Tuning a minibinder against the response regulatory domain of RpaA

The starting design was a 94-residue minibinder that laid its second and third helices against the response regulatory domain of Synechocystis RpaA, a DNA-binding transcriptional regulator. All structures and binding outcomes here are computer predictions, not measurements.

Target: RILIIDDDPAISDLVSINLEMAGYDVQQAVDGIKGQALAVQLQPDLIMLDLMLPKVDGFTVCQRLRRDERTADIPVLMLTALGQIQDKIQGFDSGADDYLTKPFDVEEMLARVRALL

Starting binder: SKELREEADRMFEILDEMLEKYRDRYYEAKRRGDDEKAERAKEKYNLAKLIKKTLDELMEMLEDADRRGDEEEIRKYLRPYARLARVLEETASD

Folding the sequences together gives this model.
């Protein structure tokens, strides 16, 4: 079971479609607040988390997941632009297990998902 | 399955037109120095590219299952196919 936290419905749906085609069970959340609530409720095996979320950014969501013992151990794959990894994430411990840069290749996405499960 | 392939062929045509449109829009915006418009065009181009790759993979899986007569596998991929068609319809309407 994979939880996708991304506010872009087209990207979220395309990621979901490709994961389902690969045999994964997928749930989607449109913002970080709903995403964190669903992470607690569903106990997913992996969270794919978009960095650029409205209101609460993906770094904050990841930190909240890591601070909450109910979700602290769930692997997080961050969806991010390359520049944000170089400039912002490198200077902070985000708690993410891996990063996937946008625009992403479907096969690279699937490989990173497999590595974290 | 013939009807599904004909629908997919129409979707591929739409996607090829979208890719050309957004590529042309990107370069036009870059010439005018409109970086916001160029970035939006680039995002739409990348989205269309992802839809096209997803449809290509999905049609290969569906046609392979159809050749084998695997009705369960065909049903498994019809839902993702319908979702992808909806994503394209919504993306193209912009």
């Amino acid at each position: 079971r994979i939880l996708i936290i991304d506010d872009d419905p087209a990207i979220s749906d395309l990621v979901s479609i490709n994961l389902e085609m690969a045999g994964y069970d997928v749930q989607q959340a449109v913002d970080g607040i709903k995403g964190q609530a669903l992470a607690v409720q569903l106990q997913p095996d992996l969270i794919m988390l978009d960095l650029m979320l409205p209101k609460v950014d993906g770094f904050t969501v990841c930190q909240r997941l890591r601070r909450d013992e109910r979700t602290a151990d769930i692997p997080v794959l961050m969806l991010t632009a390359l520049g944000q990894i170089q400039d912002k994430i490198q200077g902070f411990d985000s708690g993410a297990d891996d990063y996937l840069t946008k625009p992403f290749d479907v096969e690279e996405m699937l490989a990173r998902v497999r590595a974290l499960l | 399955s013939k009807e599904l392939r004909e629908e997919a062929d129409r979707m591929f045509e739409i996607l090829d037109e979208m890719l050309e449109k957004y590529r042309d829009r990107y370069y036009e915006a870059k010439r005018r120095g409109d970086d916001e418009k160029a970035e939006r065009a680039k995002e739409k181009y990348n989205l269309a590219k992802l839809i096209k790759k997803t449809l290509d993979e999905l049609m290969e899986m569906l046609e392979d299952a159809d050749r084998r007569g695997d009705e369960e596998e065909i049903r498994k991929y019809l839902r993702p196919y319908a979702r992808l068609a909806r994503v394209l319809e919504e993306t193209a309407s912009d």

From helix 2, the binder's Leu47, Leu50 and Ile51 gathered around target Leu14, Thr54 hydrogen-bonded to target Asn18, and Leu58 and Met61 covered target Met21. From helix 3, Leu84 and Val87 added nonpolar contacts, while Arg83 formed salt bridges with target Asp13 and Glu20. Each variant was built on the current lead and compared with it. Below, swapped residues always belong to the binder, and the partners they touch belong to the target.

The first variant was L50H/K53I/L84Y. Leu50 had rested on Leu14 and Phe104, Leu84 on Ile17, and Lys53 had only grazed residues 105 to 107. It was predicted to perform far worse than the starting design. No reliable pose emerged, but putting polar rings in place of two interface leucines may have spoiled their fit.

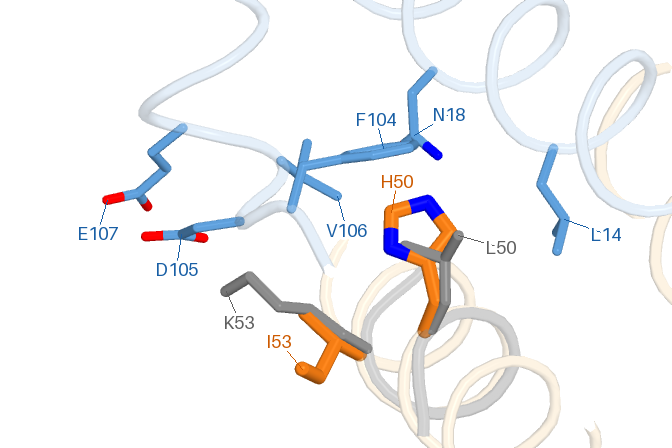
L50H and K53I laid onto the earlier pose near target Leu14, Phe104 and Val106, with old side chains gray, new ones orange and target residues blue. Dashes in these pictures mark polar contacts in a single prediction; a bond that most other predictions lack is treated as absent in the text.

E39K/L58V/L84V changed Glu39, which had no lasting contact, and the leucines against Met21 and Ile17. With these swaps, predicted binding fell steeply. The complex could not be modelled with confidence. Valine is shorter than leucine and less comfortable in a helix, so it may have left gaps.

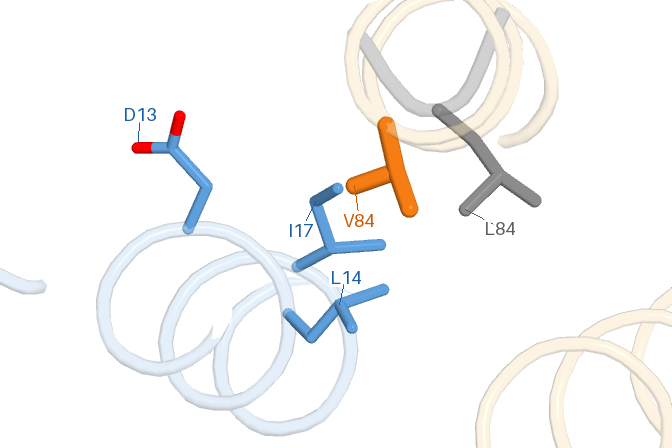
L84V laid onto the earlier pose beside target Asp13, Leu14 and Ile17.

In K30V/E57R/E60G, only Glu57 had been touching the target, brushing Met21. Put simply, the trio made the binder stick more tightly in the prediction, and it became the current lead. Arg57 hydrogen-bonded to Asn18, lay against Met21 and Val106, and formed a salt bridge with Glu107, while binder Lys53 settled onto Val106. Arginine's long stem and positive tip suit such a mixed patch, making it the likeliest contributor, though it was not tested alone.

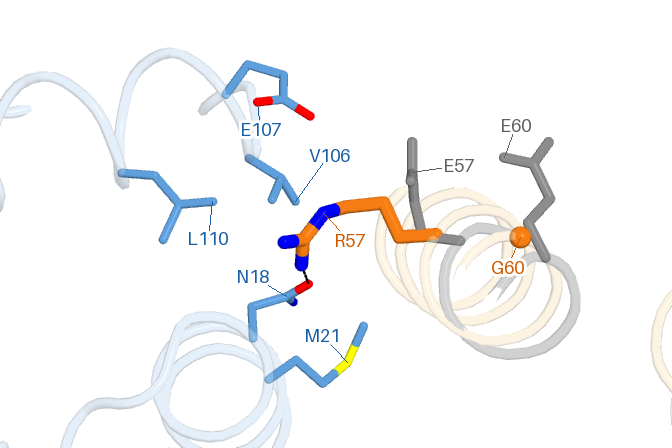
E57R and E60G with target Asn18, Met21, Val106 and Glu107.

L50Y/R57A/R83K replaced that arginine, the leucine on Leu14 and Phe104, and the arginine bridging Asp13 and Glu20. The variant was predicted to perform far worse than the current lead. Tyr50 kept its partners and added Val106, but Ala57 scarcely reached Met21, and Lys83 made hydrogen bonds without either salt bridge. Losing both arginines probably outweighed anything the ring offered.

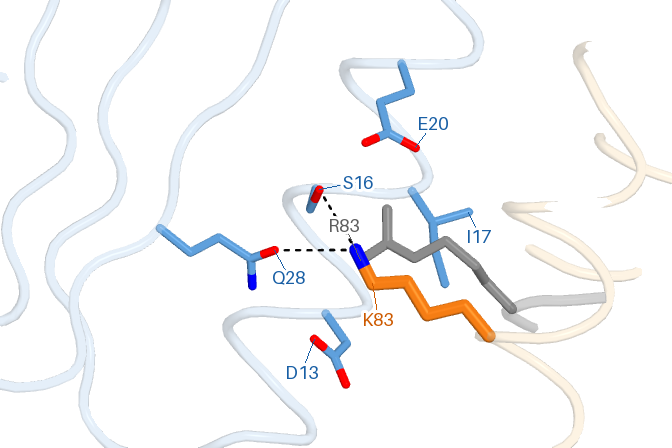
R83K among target Asp13, Ser16, Ile17, Glu20 and Gln28.

L47E/Y77V/R83K altered Leu47 on Ala10, Tyr77 on Met21, and again the bridging Arg83. Modelled binding went down. Glu47 sat near the like-charged Asp8, Val77 lost contact, and Lys83 paired with Asp13 but not Glu20. Lysine's single amino group seems less able than arginine's broad tip to span two acids, though all three swaps could have cost something.

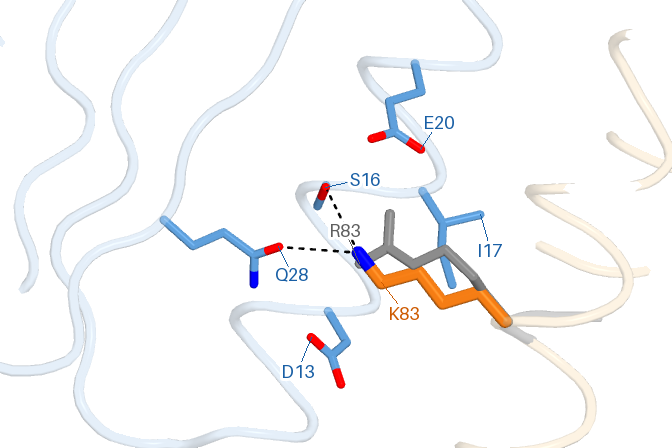
R83K beside target Asp13, Ile17 and Glu20.

N46Q/L50V/L84Q changed Asn46, which leaned on Pro103, along with Leu50 on Leu14 and Phe104 and Leu84 on Ile17. The binder was expected to stick much less tightly and had no dependable pose. Shrinking one leucine and making the other polar plausibly weakened the hydrophobic center.

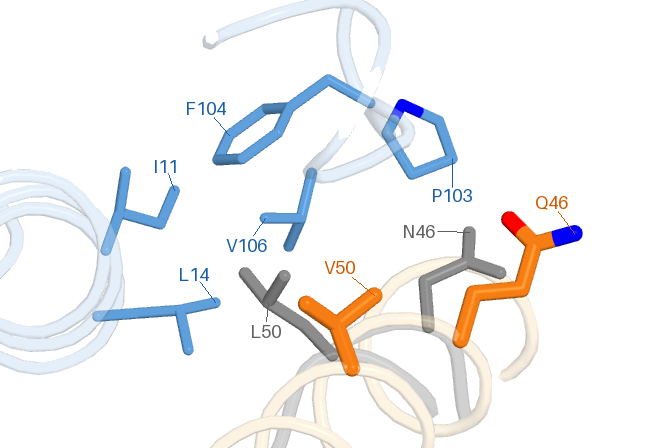
L50V and N46Q near target Leu14, Pro103 and Phe104.

L50F/L62F/P80I revisited Leu50, replaced the noncontacting Leu62, and changed Pro80, which only skimmed Ile17 and Met21. This variant outperformed the current lead in the prediction and took its place. Phe50 spread across Leu14, Val15, Phe104 and Val106, Ile80 sat firmly on Ile17 and Met21, and binder Lys76 gained a hydrogen bond to the Glu20 backbone. Phe62 made no steady contact. Fuller coverage of both nonpolar patches probably helped, and removing proline may have steadied helix 3.

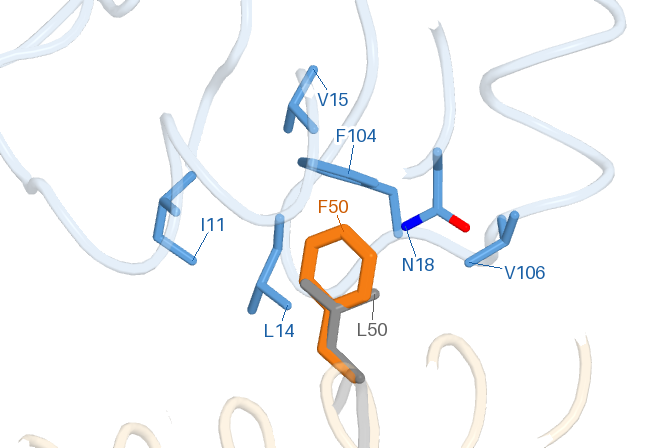
L50F with target Leu14, Val15, Phe104 and Val106.

N46L/I51S/V87A changed Asn46 on Pro103, Ile51 on Leu14, and Val87 on Ala10, Asp13 and Leu14. Computed binding dropped sharply. Leu46 still met Pro103, but Ser51 hardly reached Leu14 and Ala87 lost contact altogether. The two smaller side chains likely left Leu14 poorly covered.

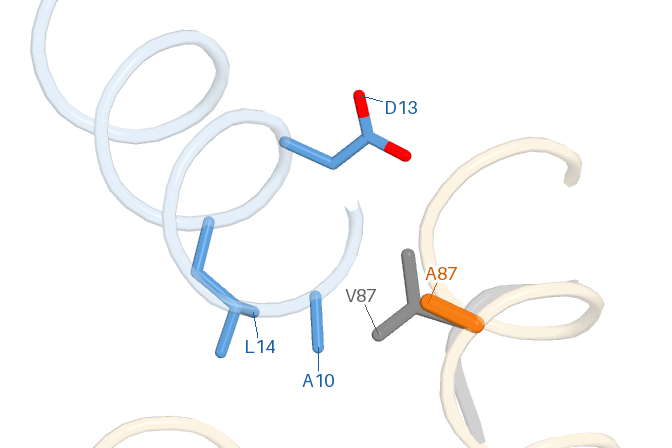
V87A beside target Ala10, Asp13 and Leu14.

N46F/I80L/L84R replaced Asn46 on Pro103, Ile80 on Ile17 and Met21, and Leu84 on Ile17. The predicted grip became much looser. Phe46 added Ile11 and Phe104, and Leu80 traded Met21 for Glu20, but Arg84 only grazed Ile17. A charge in that nonpolar spot was the main suspect, since position 46 actually gained partners.

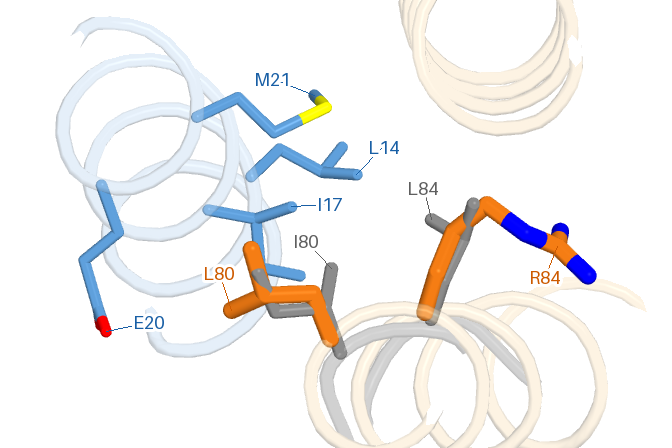
I80L and L84R with target Ile17, Glu20 and Met21.

In K53E/I80L/E89A, Lys53 had been bridging Asp105 and Glu107 while resting on Val106, Ile80 covered Ile17 and Met21, and Glu89 had no steady partner. The variant was predicted to perform better and became the current lead. Glu53 stayed on Val106 and hydrogen-bonded to its backbone, Leu80 touched Ile17, Glu20 and Met21, and binder Tyr77 packed against Met21. These gains may have offset losing two salt bridges and placing an acid near Asp105, but the contacts do not fully explain the result.

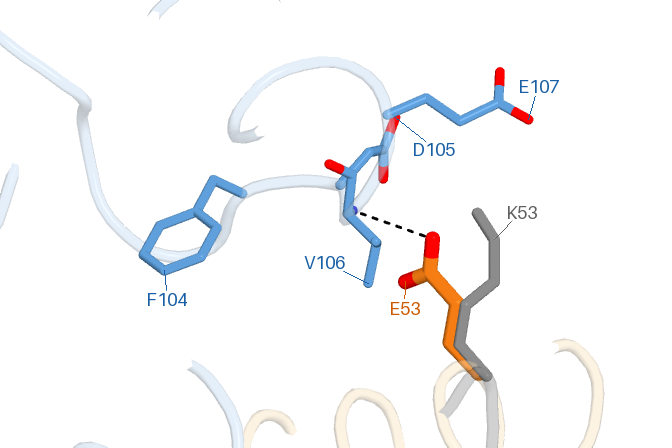
K53E near target Asp105, Val106 and Glu107.

D9G/Y81H/T91V involved two residues without steady contacts and Thr91, which brushed Ala10. Predicted binding stayed about flat, so the swaps were not kept. Val91 brushed Ala10 just as lightly and the other two still had no partners, suggesting that these positions were peripheral.

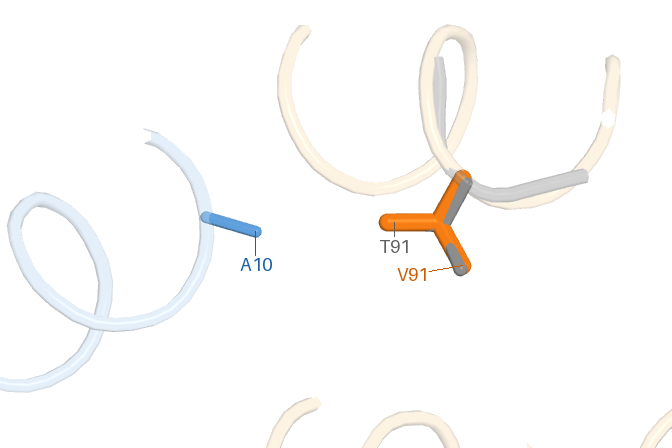
T91V beside target Ala10.

I51Y/R83H/V87Y changed Ile51 on Leu14, Arg83 between Asp13 and Glu20, and Val87 over Ala10, Asp13 and Leu14. The binder was modelled as holding on far less tightly. Both tyrosines touched Leu14, but His83 engaged only Asp13, without a salt bridge. The lost charge pairs probably hurt, and the bulky rings may have wedged the helices away.

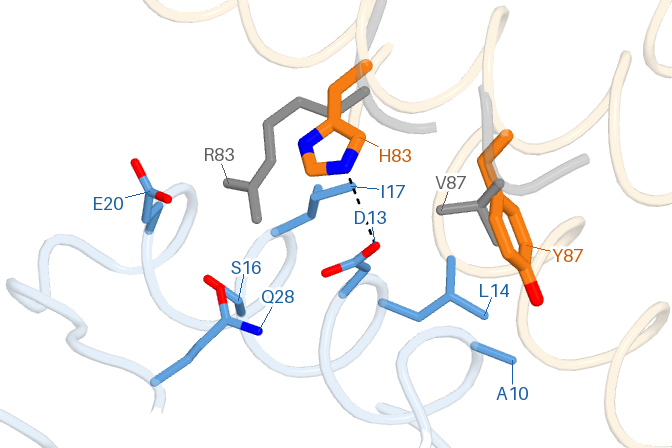
R83H and V87Y with target Ala10, Asp13, Leu14 and Glu20.

E53L/R83Y/V87R replaced the same two helix 3 residues, plus Glu53 with its bond to the Val106 backbone. It fared far worse than the current lead in the prediction and gave no trustworthy pose. Tyrosine cannot form salt bridges, and arginine was probably too large for valine's place.

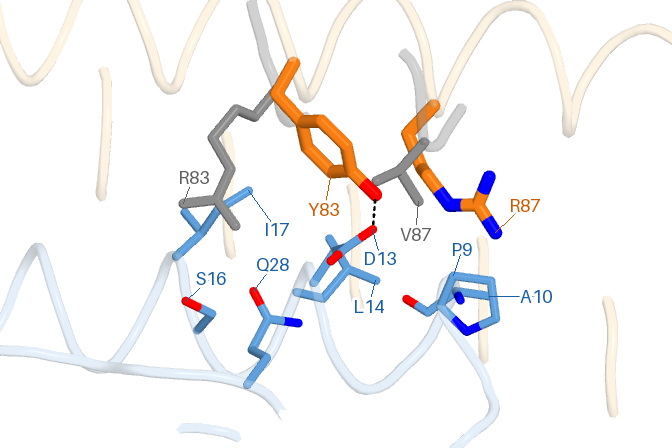
R83Y and V87R near target Ala10, Asp13, Leu14 and Ile17.

L47G/F50M/R79T changed Leu47 on Ala10, Phe50 in its patch around Leu14 and Phe104, and Arg79, by then paired with Glu20. Expected binding declined. Gly47 only skimmed Leu14, Met50 missed the Ile11 and Val15 that phenylalanine had reached, and Thr79 had no partner. Each swap gave something up, so the cost may have been shared.

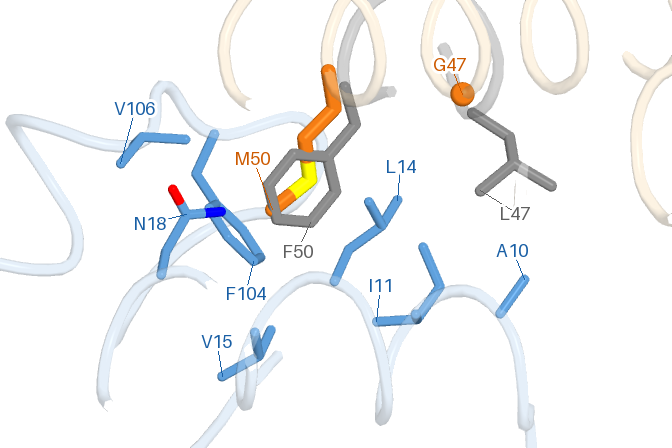
F50M and L47G with target Ala10, Ile11, Leu14, Val15 and Phe104.

L58F/K76L/L80E altered Leu58 on Met21, Lys76 at the Glu20 backbone, and Leu80 across Ile17, Glu20 and Met21. The binder was predicted to stick about as well as before, and the current lead stayed. Phe58 held Met21 and Leu76 lost the hydrogen bond, while Glu80 kept all three partners despite the like charge on Glu20. This edge seemed forgiving, perhaps because glutamate's stem could still pack.

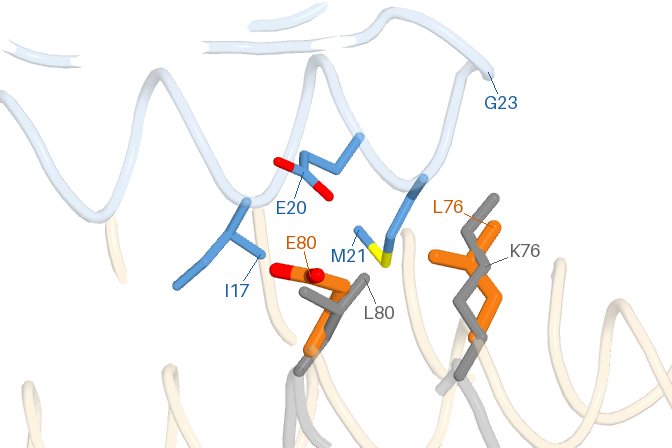
L80E and K76L near target Ile17, Glu20 and Met21.

N46H/L47A/R79K changed the residues meeting Pro103, Ala10 and Glu20, respectively. Its predicted performance was worse than the current lead's. His46 kept Pro103, but neither Ala47 nor Lys79 held a contact. Alanine was presumably too short, and keeping a positive charge at 79 did not preserve the salt bridge.

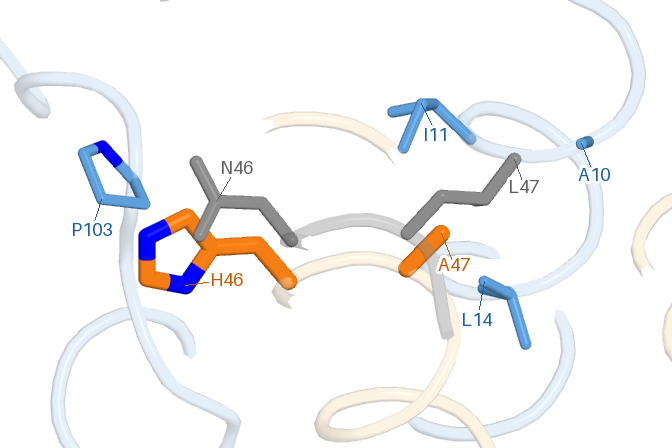
L47A and N46H with target Ala10, Leu14 and Pro103.

E53L/L58H/L84F replaced Glu53 on Val106, Leu58 on Met21 and Leu84 on Ile17. Computed binding plunged, and no convincing pose was found. Even a nonpolar ring may not fit at 84, although the lost backbone bond at 53 or the polar ring at 58 could also have been responsible.

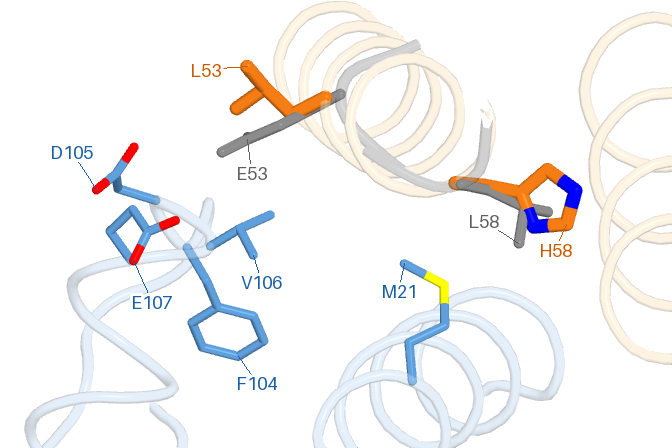
E53L and L58H near target Met21, Asp105 and Val106.

L47H/F50K/V87I changed Leu47 on Ala10, Phe50 in its hydrophobic patch, and Val87 on Ala10, Asp13 and Leu14. The predicted hold was far weaker. His47 touched Ala10 and Leu14, but Ile87 kept only Asp13. Lys50 hydrogen-bonded to the Phe104 backbone and packed only against Leu14, probably a poor trade for the ring's broad coverage.

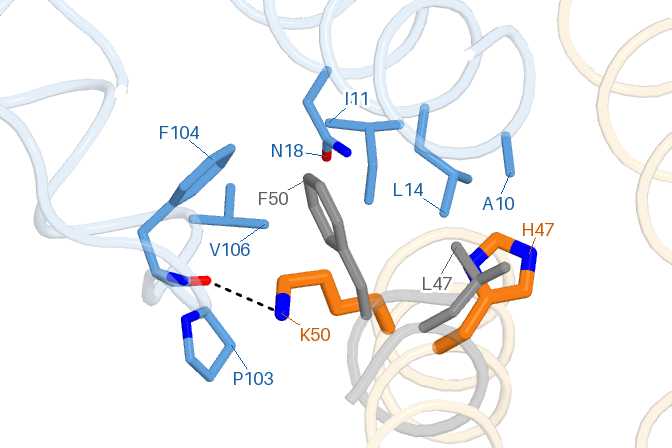
F50K and L47H with target Ala10, Leu14, Phe104 and Val106.

E53V/L80K/V87F replaced Glu53 on Val106, Leu80 on Ile17, Glu20 and Met21, and once again Val87. The variant was predicted to perform far worse than the current lead. Val53 lost the backbone bond, Lys80 gained a salt bridge to Glu20 but left Met21, and Phe87 touched Ala10 and Leu14. Binder Leu47 also lost Ala10, hinting that the ring crowded that end of the interface.

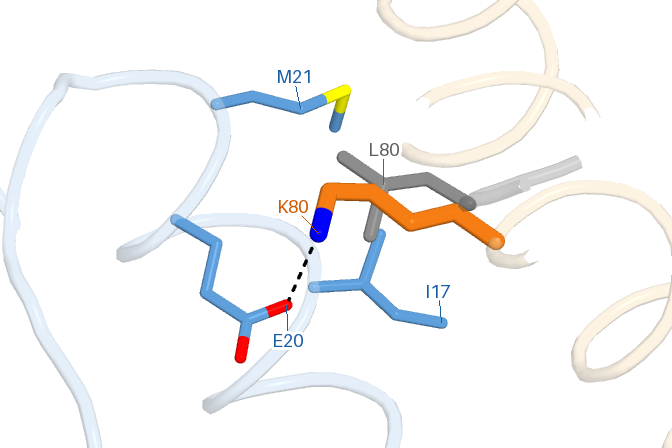
L80K beside target Ile17, Glu20 and Met21.

The best design overall carried K30V/L50F/K53E/E57R/E60G/L62F/P80L/E89A. It had a confidently modelled interface and was predicted to bind far better than the start.

Final binder: SKELREEADRMFEILDEMLEKYRDRYYEAVRRGDDEKAERAKEKYNLAKFIKETLDRLMGMFEDADRRGDEEEIRKYLRLYARLARVLAETASD

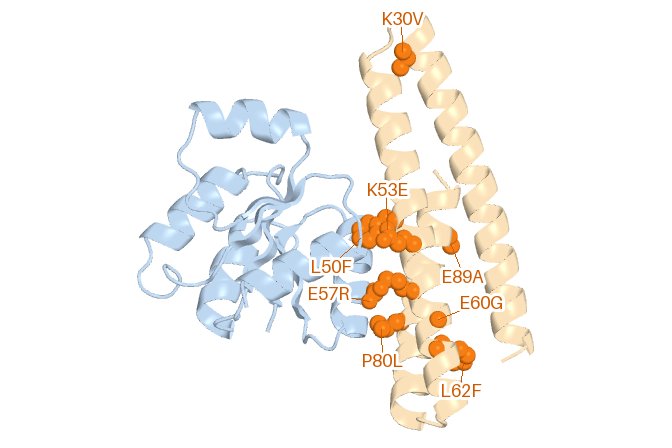
The whole final complex, with the target pale blue, the binder pale orange and side chains that differ from the start as orange spheres.

Because swaps came in threes, these preferences are inferences. The predictions favored close nonpolar coverage of the target's Ala10, Leu14, Ile17, Met21, Phe104 and Val106. On the binder, that meant phenylalanine at 50, leucine at 47 and 84, isoleucine at 51, valine at 87, and hydrophobic residues at 58 and 61. Position 80 seemed to need enough length to reach target Ile17 and Met21, with leucine in the best design.

Around that core, the predictions favored long polar side chains on the binder: Arg83 for target Asp13 and Glu20, Arg79 for Glu20, and Arg57 alongside Thr54 for Asn18. Glu53 could bond to the target's Val106 backbone despite a nearby acid. They argued against shortening those arginines, shrinking or charging the residues around target Leu14, and disturbing binder Leu84 or Val87, where every replacement came with a large predicted loss.